# Fitting a helical minibinder to a Nitrospirillum DUF7336 protein

A surface built from strands and a neighboring helix poses a mixed chemical problem. Its hydrophobic side chains favor burial, but its exposed backbone groups need hydrogen bond partners once water is displaced. A 91-residue minibinder faced such a site on a DUF7336 domain-containing protein from Nitrospirillum.

Target sequence: MNTVYLLYHCYSTEYGENQKMIGVFSDYGKCQHAIEEISDKPGFVDHIDGFNIVEIPMDKTKSDFYLTLIED

Starting binder: SEKLEEIFAAAEYLFERYEEMSPEEAYNELTFIMEELKEALEEEGASEEAQFLVDNLMELFESEEATKETVQLFIQVLLHIVYNFIQELQQ

All structures here were computed, and each reported effect reflects a model's assessment of the interface rather than a measurement.

Initially, binder helix 4 lay across the target's strands and helix, helix 3 covered target Met21, Val24 and Phe25, and helix 1 met the target helix. Each trial made replacements in the template, meaning the best design so far.

## 1. Glu64Val and His80Leu

Glu64Val with His80Leu made the binder inferior to the template in predicted binding. Val64 still touched target Met1. Leu80, in helix 4, kept histidine's contacts with target Leu6, Phe65 and Leu69 but lost Ile56, suggesting that a greasier side chain did not guarantee a better fit.

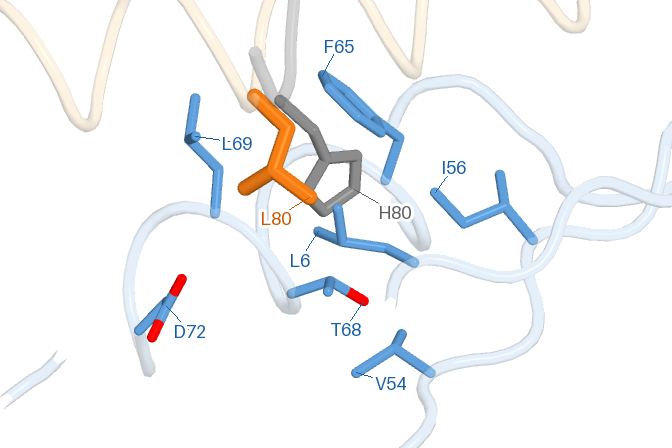
His80Leu near target Leu6, Ile56 and Leu69, with the old side chain gray, the new one orange and target residues blue. The close-ups each come from a single predicted structure, whose polar contacts are dashed; only those that persist from model to model count as bonds in the text.

## 2. Leu53Val and His80Phe

Introduced together, Leu53Val and His80Phe compromised the computed affinity. In helix 3, Val53 traded target Val24 for Ile22. Phe80 gained target Met21 and Val54 but left Phe65, and binder Gln76 lost its hydrogen bond to the target Pro57 backbone, perhaps offsetting the new packing.

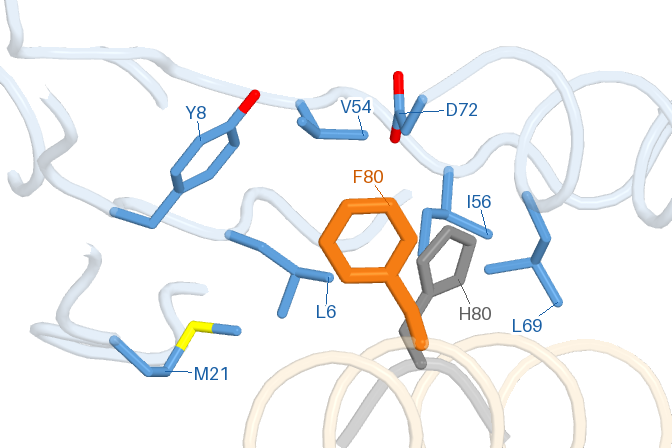
His80Phe among target Leu6, Met21, Val54 and Ile56.

## 3. Asn56Ser and Glu69Arg

Asn56Ser with Glu69Arg was predicted to be detrimental to binding. In helix 3, the shorter Ser56 lost asparagine's hydrogen bond to the target Val24 backbone, a plausible cost. Arg69 reversed a charge in helix 4 but still rested against target Met58.

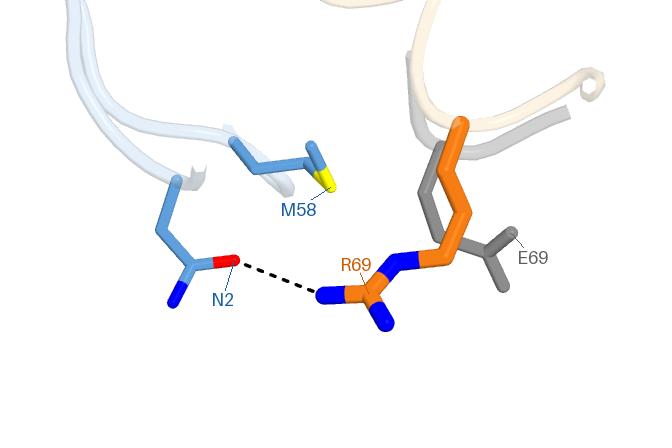
Glu69Arg beside target Asn2 and Met58.

## 4. Gln76Ile and His80Phe

The Gln76Ile and His80Phe variant performed far worse than the template in the model, which could not place it reliably. Binder Gln76 had touched target Ile56 and Phe65 while hydrogen bonding to the Pro57 backbone, something isoleucine's side chain cannot do.

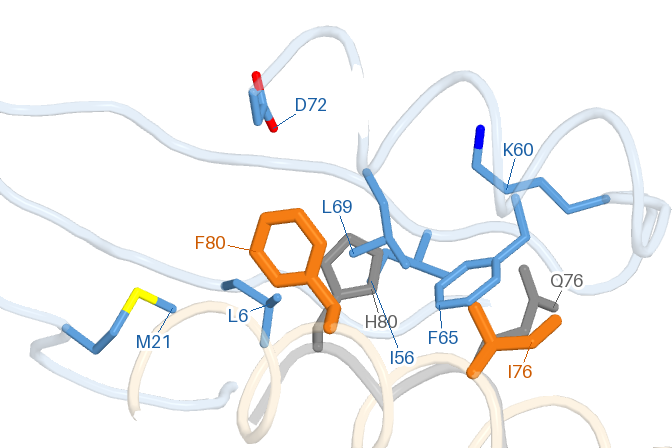
Gln76Ile and His80Phe near target Ile56, Phe65 and Leu69.

## 5. Leu53Val and Glu88Gln

For predicted binding, Leu53Val with Glu88Gln left the binder on par with the template, which was retained. Val53 kept target Met21 but lost Val24, while Gln88 in helix 4 gained a hydrogen bond to the target Gln19 backbone. These changes may have balanced out.

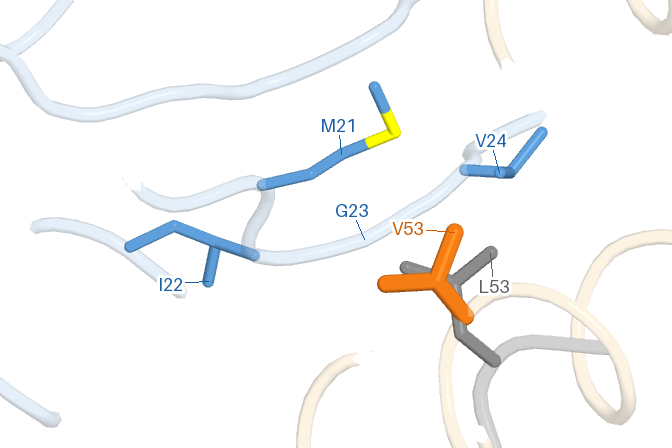
Leu53Val facing target Met21 through Val24.

## 6. Glu64Met and Val77Gln

Glu64Met and Val77Gln severely compromised the expected affinity, leaving no dependable binding arrangement. Binder Glu64 had touched target Met1 from a loop, and Val77 had sat against target Val4 and Ile56. A longer, polar glutamine probably suited that hydrophobic spot poorly.

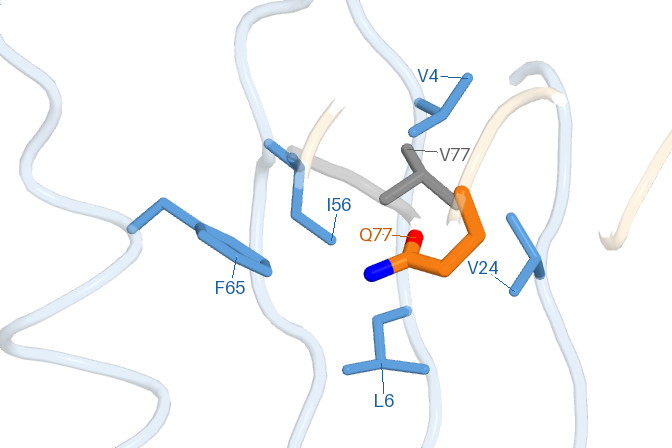
Val77Gln near target Val4, Leu6 and Ile56.

## 7. Glu64Gln and Asn84Gln

Relative to the template, Glu64Gln with Asn84Gln was detrimental to modelled binding. Gln64 retained target Met1, and Gln84 in helix 4 retained target Met21 while adding a hydrogen bond to Asp72. Binder Leu60 lost target Val24, but the contacts did not clearly explain the decline.

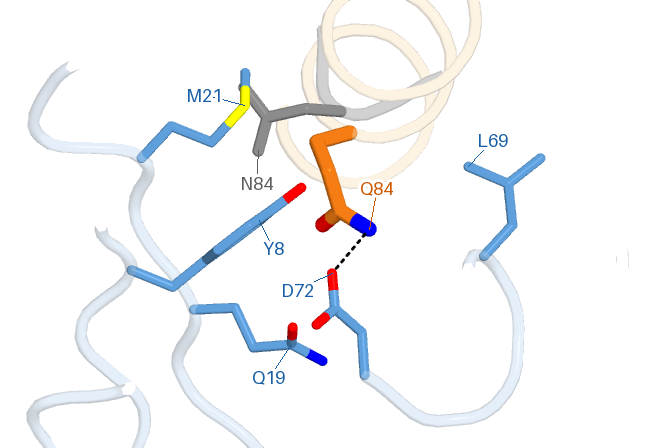
Asn84Gln near target Gln19, Met21 and Asp72.

## 8. Leu73Glu and His80Asn

The Leu73Glu and His80Asn variant was predicted to perform far worse, and its placement was uncertain. Binder Leu73 had nestled against the target's N-terminal residues, Ile56 and Met58. Burying a carboxylate there would likely be costly, and Asn80 also removed a well-packed ring.

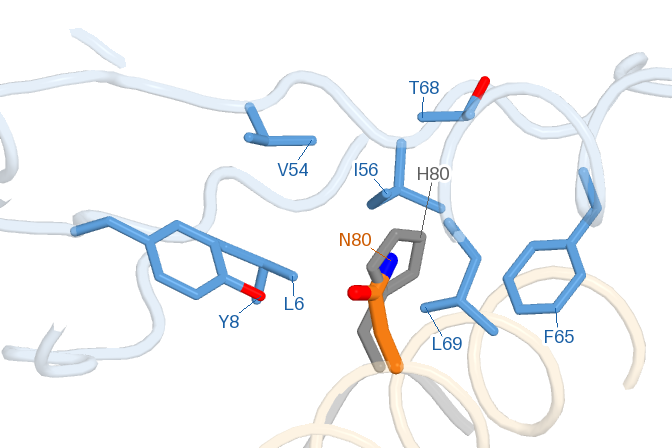
His80Asn, overlaid on the earlier design's pose, near target Leu6, Ile56 and Leu69.

## 9. His80Ser, Tyr83Leu and Glu88Trp

His80Ser, Tyr83Leu and Glu88Trp made the binder far inferior in computed binding, and no trustworthy complex emerged. Binder His80 and Tyr83 had both covered target Leu69, so shrinking them may have exposed it. Trp88 added bulk where glutamate had only grazed target Lys20.

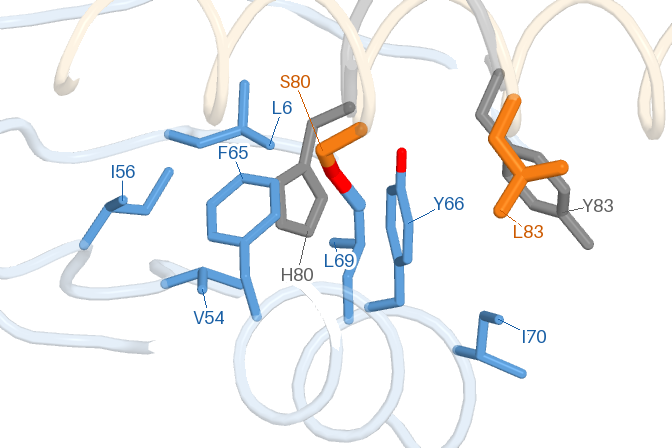
His80Ser and Tyr83Leu near target Phe65, Tyr66 and Leu69.

## 10. Leu53Ala and Tyr83Met

Leu53Ala with Tyr83Met improved the predicted affinity, and both entered the template. Ala53 kept target Met21 but released Val24, which binder Leu57 took up. Met83 still touched target Leu69, and binder His80 gained a hydrogen bond to target Tyr8. The small alanine may have let the helices settle differently, although neither replacement was tested alone.

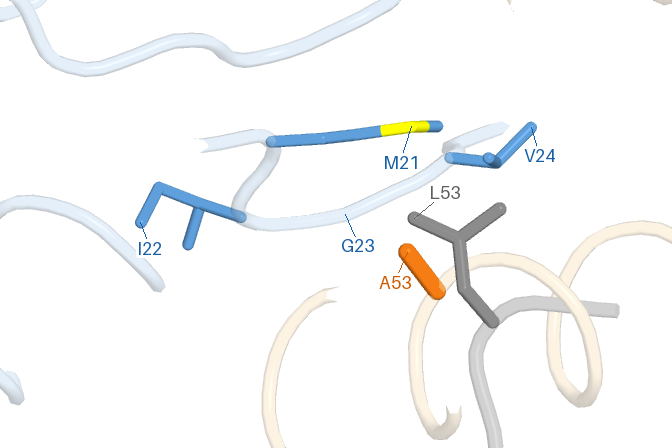
Leu53Ala facing target Met21 through Val24.

## 11. Ala50Ser, Asn56Ser and His80Glu

Ala50Ser, Asn56Ser and His80Glu together were computed to harm binding. Ser50, like alanine, only brushed target Met21, and Ser56 gained a hydrogen bond to the target Val24 backbone. Glu80 lost histidine's contacts with target Tyr8 and Val54, including the hydrogen bond, and its charge probably sat badly among hydrophobic neighbors.

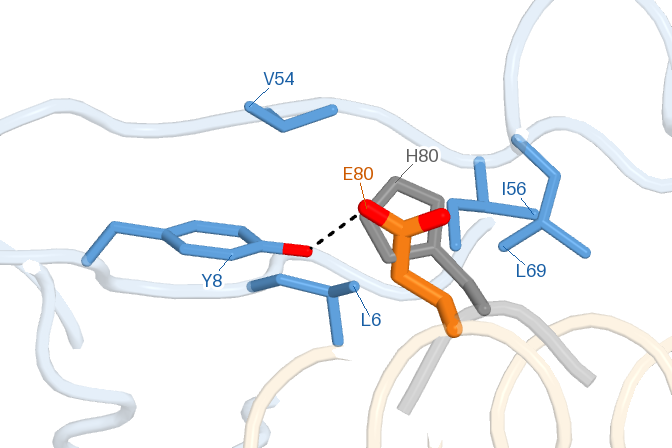
His80Glu among target Leu6, Tyr8, Val54 and Ile56.

## 12. Ala53Tyr and Asn56Trp

The Ala53Tyr and Asn56Trp variant fared far worse than the template in the prediction and could not be positioned with confidence. Binder Ala53 had touched target Met21, and Asn56 had skimmed target Val24. Two large aromatics likely crowded this strand.

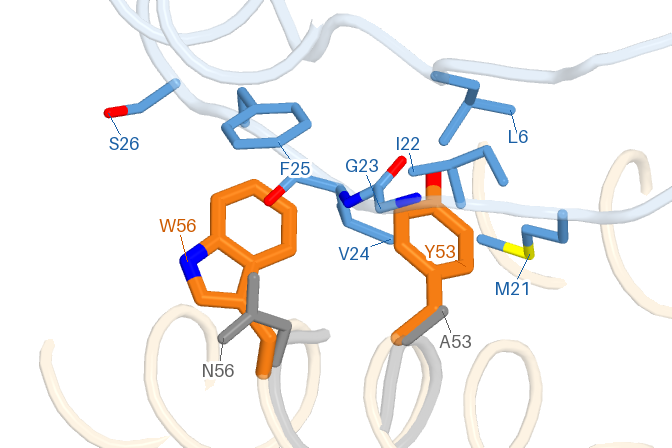
Ala53Tyr and Asn56Trp, overlaid on the earlier design's pose, along target Met21 through Ser26.

## 13. Ala53Tyr and Ile81Val

In expected binding, Ala53Tyr with Ile81Val made the binder far inferior, with no reliable docking geometry. Tyrosine again may have been too large beside target Met21, though shortening binder Ile81 could also have weakened its packing against target Leu6 and Met21.

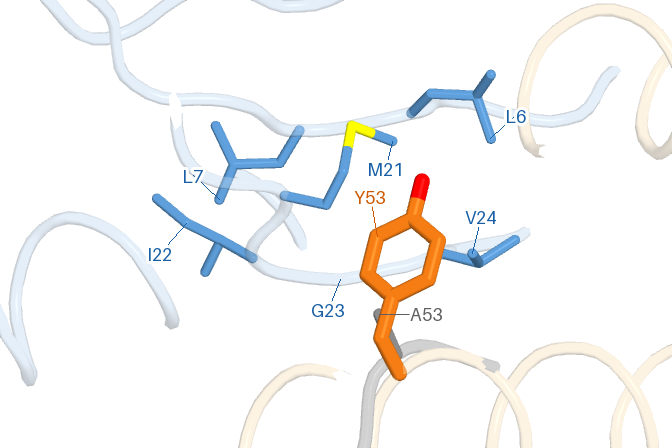
Ala53Tyr beside target Met21, Ile22 and Gly23.

## 14. Ala50Arg and Phe74Trp

Introducing Ala50Arg and Phe74Trp lowered the modelled affinity. Arg50 found no lasting partner on the target. In helix 4, Trp74 kept target Met1 and added Val4, but neighboring binder Leu73 lost target Met1 and Asn2, suggesting that the larger ring disturbed existing packing.

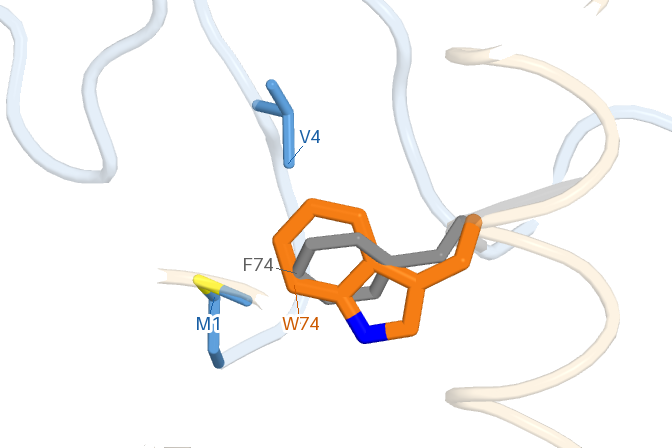
Phe74Trp beside target Met1 and Val4.

## 15. Ile7Val, Phe52Val and Asn56Ser

Ile7Val, Phe52Val and Asn56Ser were predicted to benefit binding, and all were carried forward. Ser56 replaced asparagine's glancing contact with a hydrogen bond to the target Val24 backbone, and binder Glu19 gained a salt bridge to target Lys62. Binder positions 7 and 52 made no consistent target contact before or after. Ser56 had also appeared in two poorer variants, so any benefit probably depended on context.

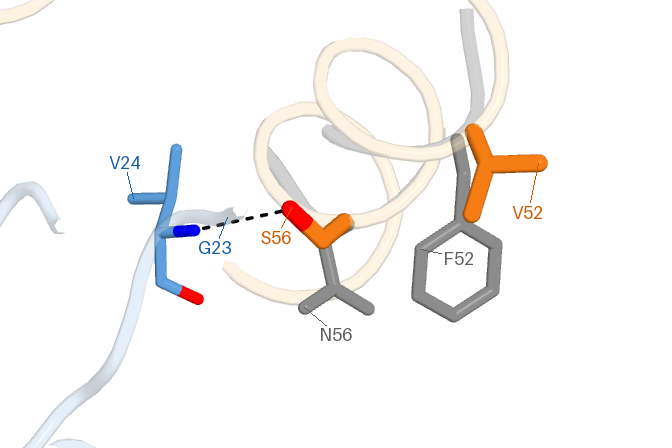
Asn56Ser and Phe52Val near target Gly23 and Val24.

## 16. Ala50Thr and Val77Ala

The Ala50Thr and Val77Ala variant performed better in the model and became the template. Thr50 stayed clear of the target, while Ala77 reduced valine's packing against target Val4 and Ile56 to a light touch. Binder Gln91 gained a hydrogen bond to target Glu17. Less bulk may have eased the seating of helix 4, but the contacts left the cause unclear.

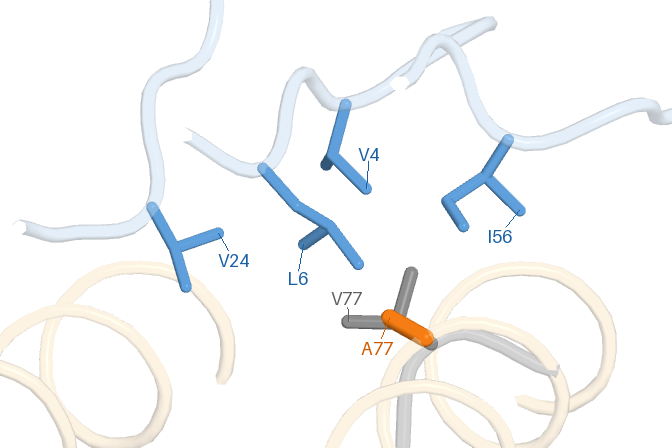
Val77Ala near target Val4, Leu6 and Ile56.

## 17. Ala53Leu, Glu88Phe and Gln91Arg

Ala53Leu, Glu88Phe and Gln91Arg made the binder far inferior to the template in predicted binding. Phe88 leaned on target Gln19, and Arg91 exchanged the hydrogen bond to target Glu17 for a salt bridge to Asp72. Leu53 spread onto target Gly23 and Val24, while binder Ser56 lost its backbone partner there. Leucine may have propped helix 3 away from the strand.

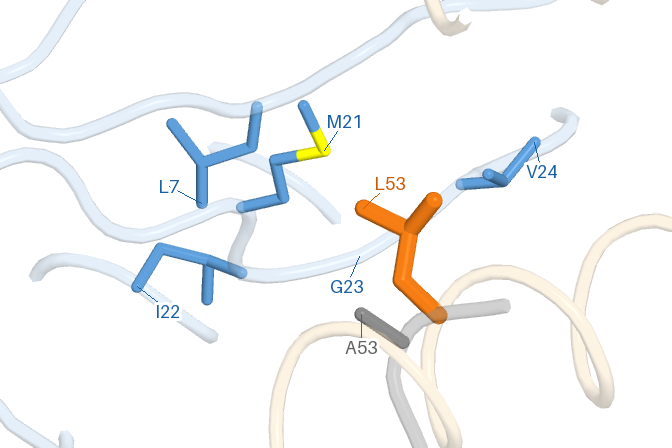
Ala53Leu against target Met21 through Val24.

## What this target wants from a binder

The best design came from trial 16 and was predicted to bind far better than the start. It carried Ile7Val, Ala50Thr, Phe52Val, Leu53Ala, Asn56Ser, Val77Ala and Tyr83Met.

Final sequence: SEKLEEVFAAAEYLFERYEEMSPEEAYNELTFIMEELKEALEEEGASEETQVAVDSLMELFESEEATKETVQLFIQALLHIVMNFIQELQQ

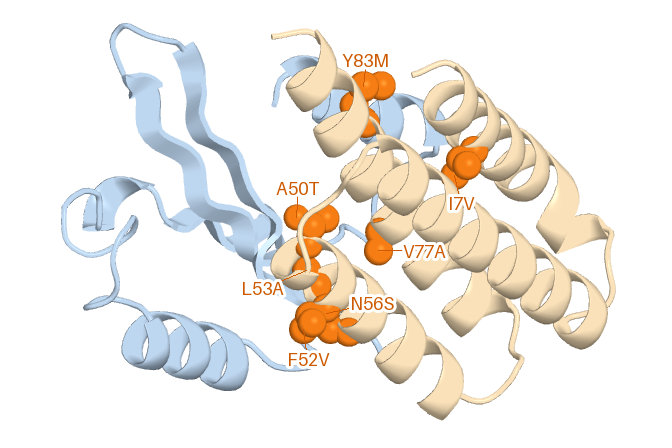
The final complex, with the target pale blue, the binder pale orange and side chains that differ from the start as orange spheres.

Replacements always came in groups, so preferences at single positions remained inferences. The predictions favored an interface carried by binder helix 4, with hydrophobic Leu73 and Phe74 over the target's N-terminus and the Gln76 amide bonded to the target Pro57 backbone. Binder His80 combined ring packing with a hydrogen bond to target Tyr8, and every variant that replaced it fared worse.

The predictions also favored small side chains facing the strands: alanine at binder positions 53 and 77, and serine at 56 where it could reach the target Val24 backbone. Around these, binder Leu57 and Leu60 covered target Val24, while helix 1 supplied aromatic packing on the target helix and an acidic partner for its Lys62.

The features to avoid, by the same predictions, were bulk at binder positions 53 and 56, charge at 73 or 80, and a long polar side chain at 77. Extra packing did not pay in variants that also gave up a hydrogen bond to the target backbone at Val24 or Pro57.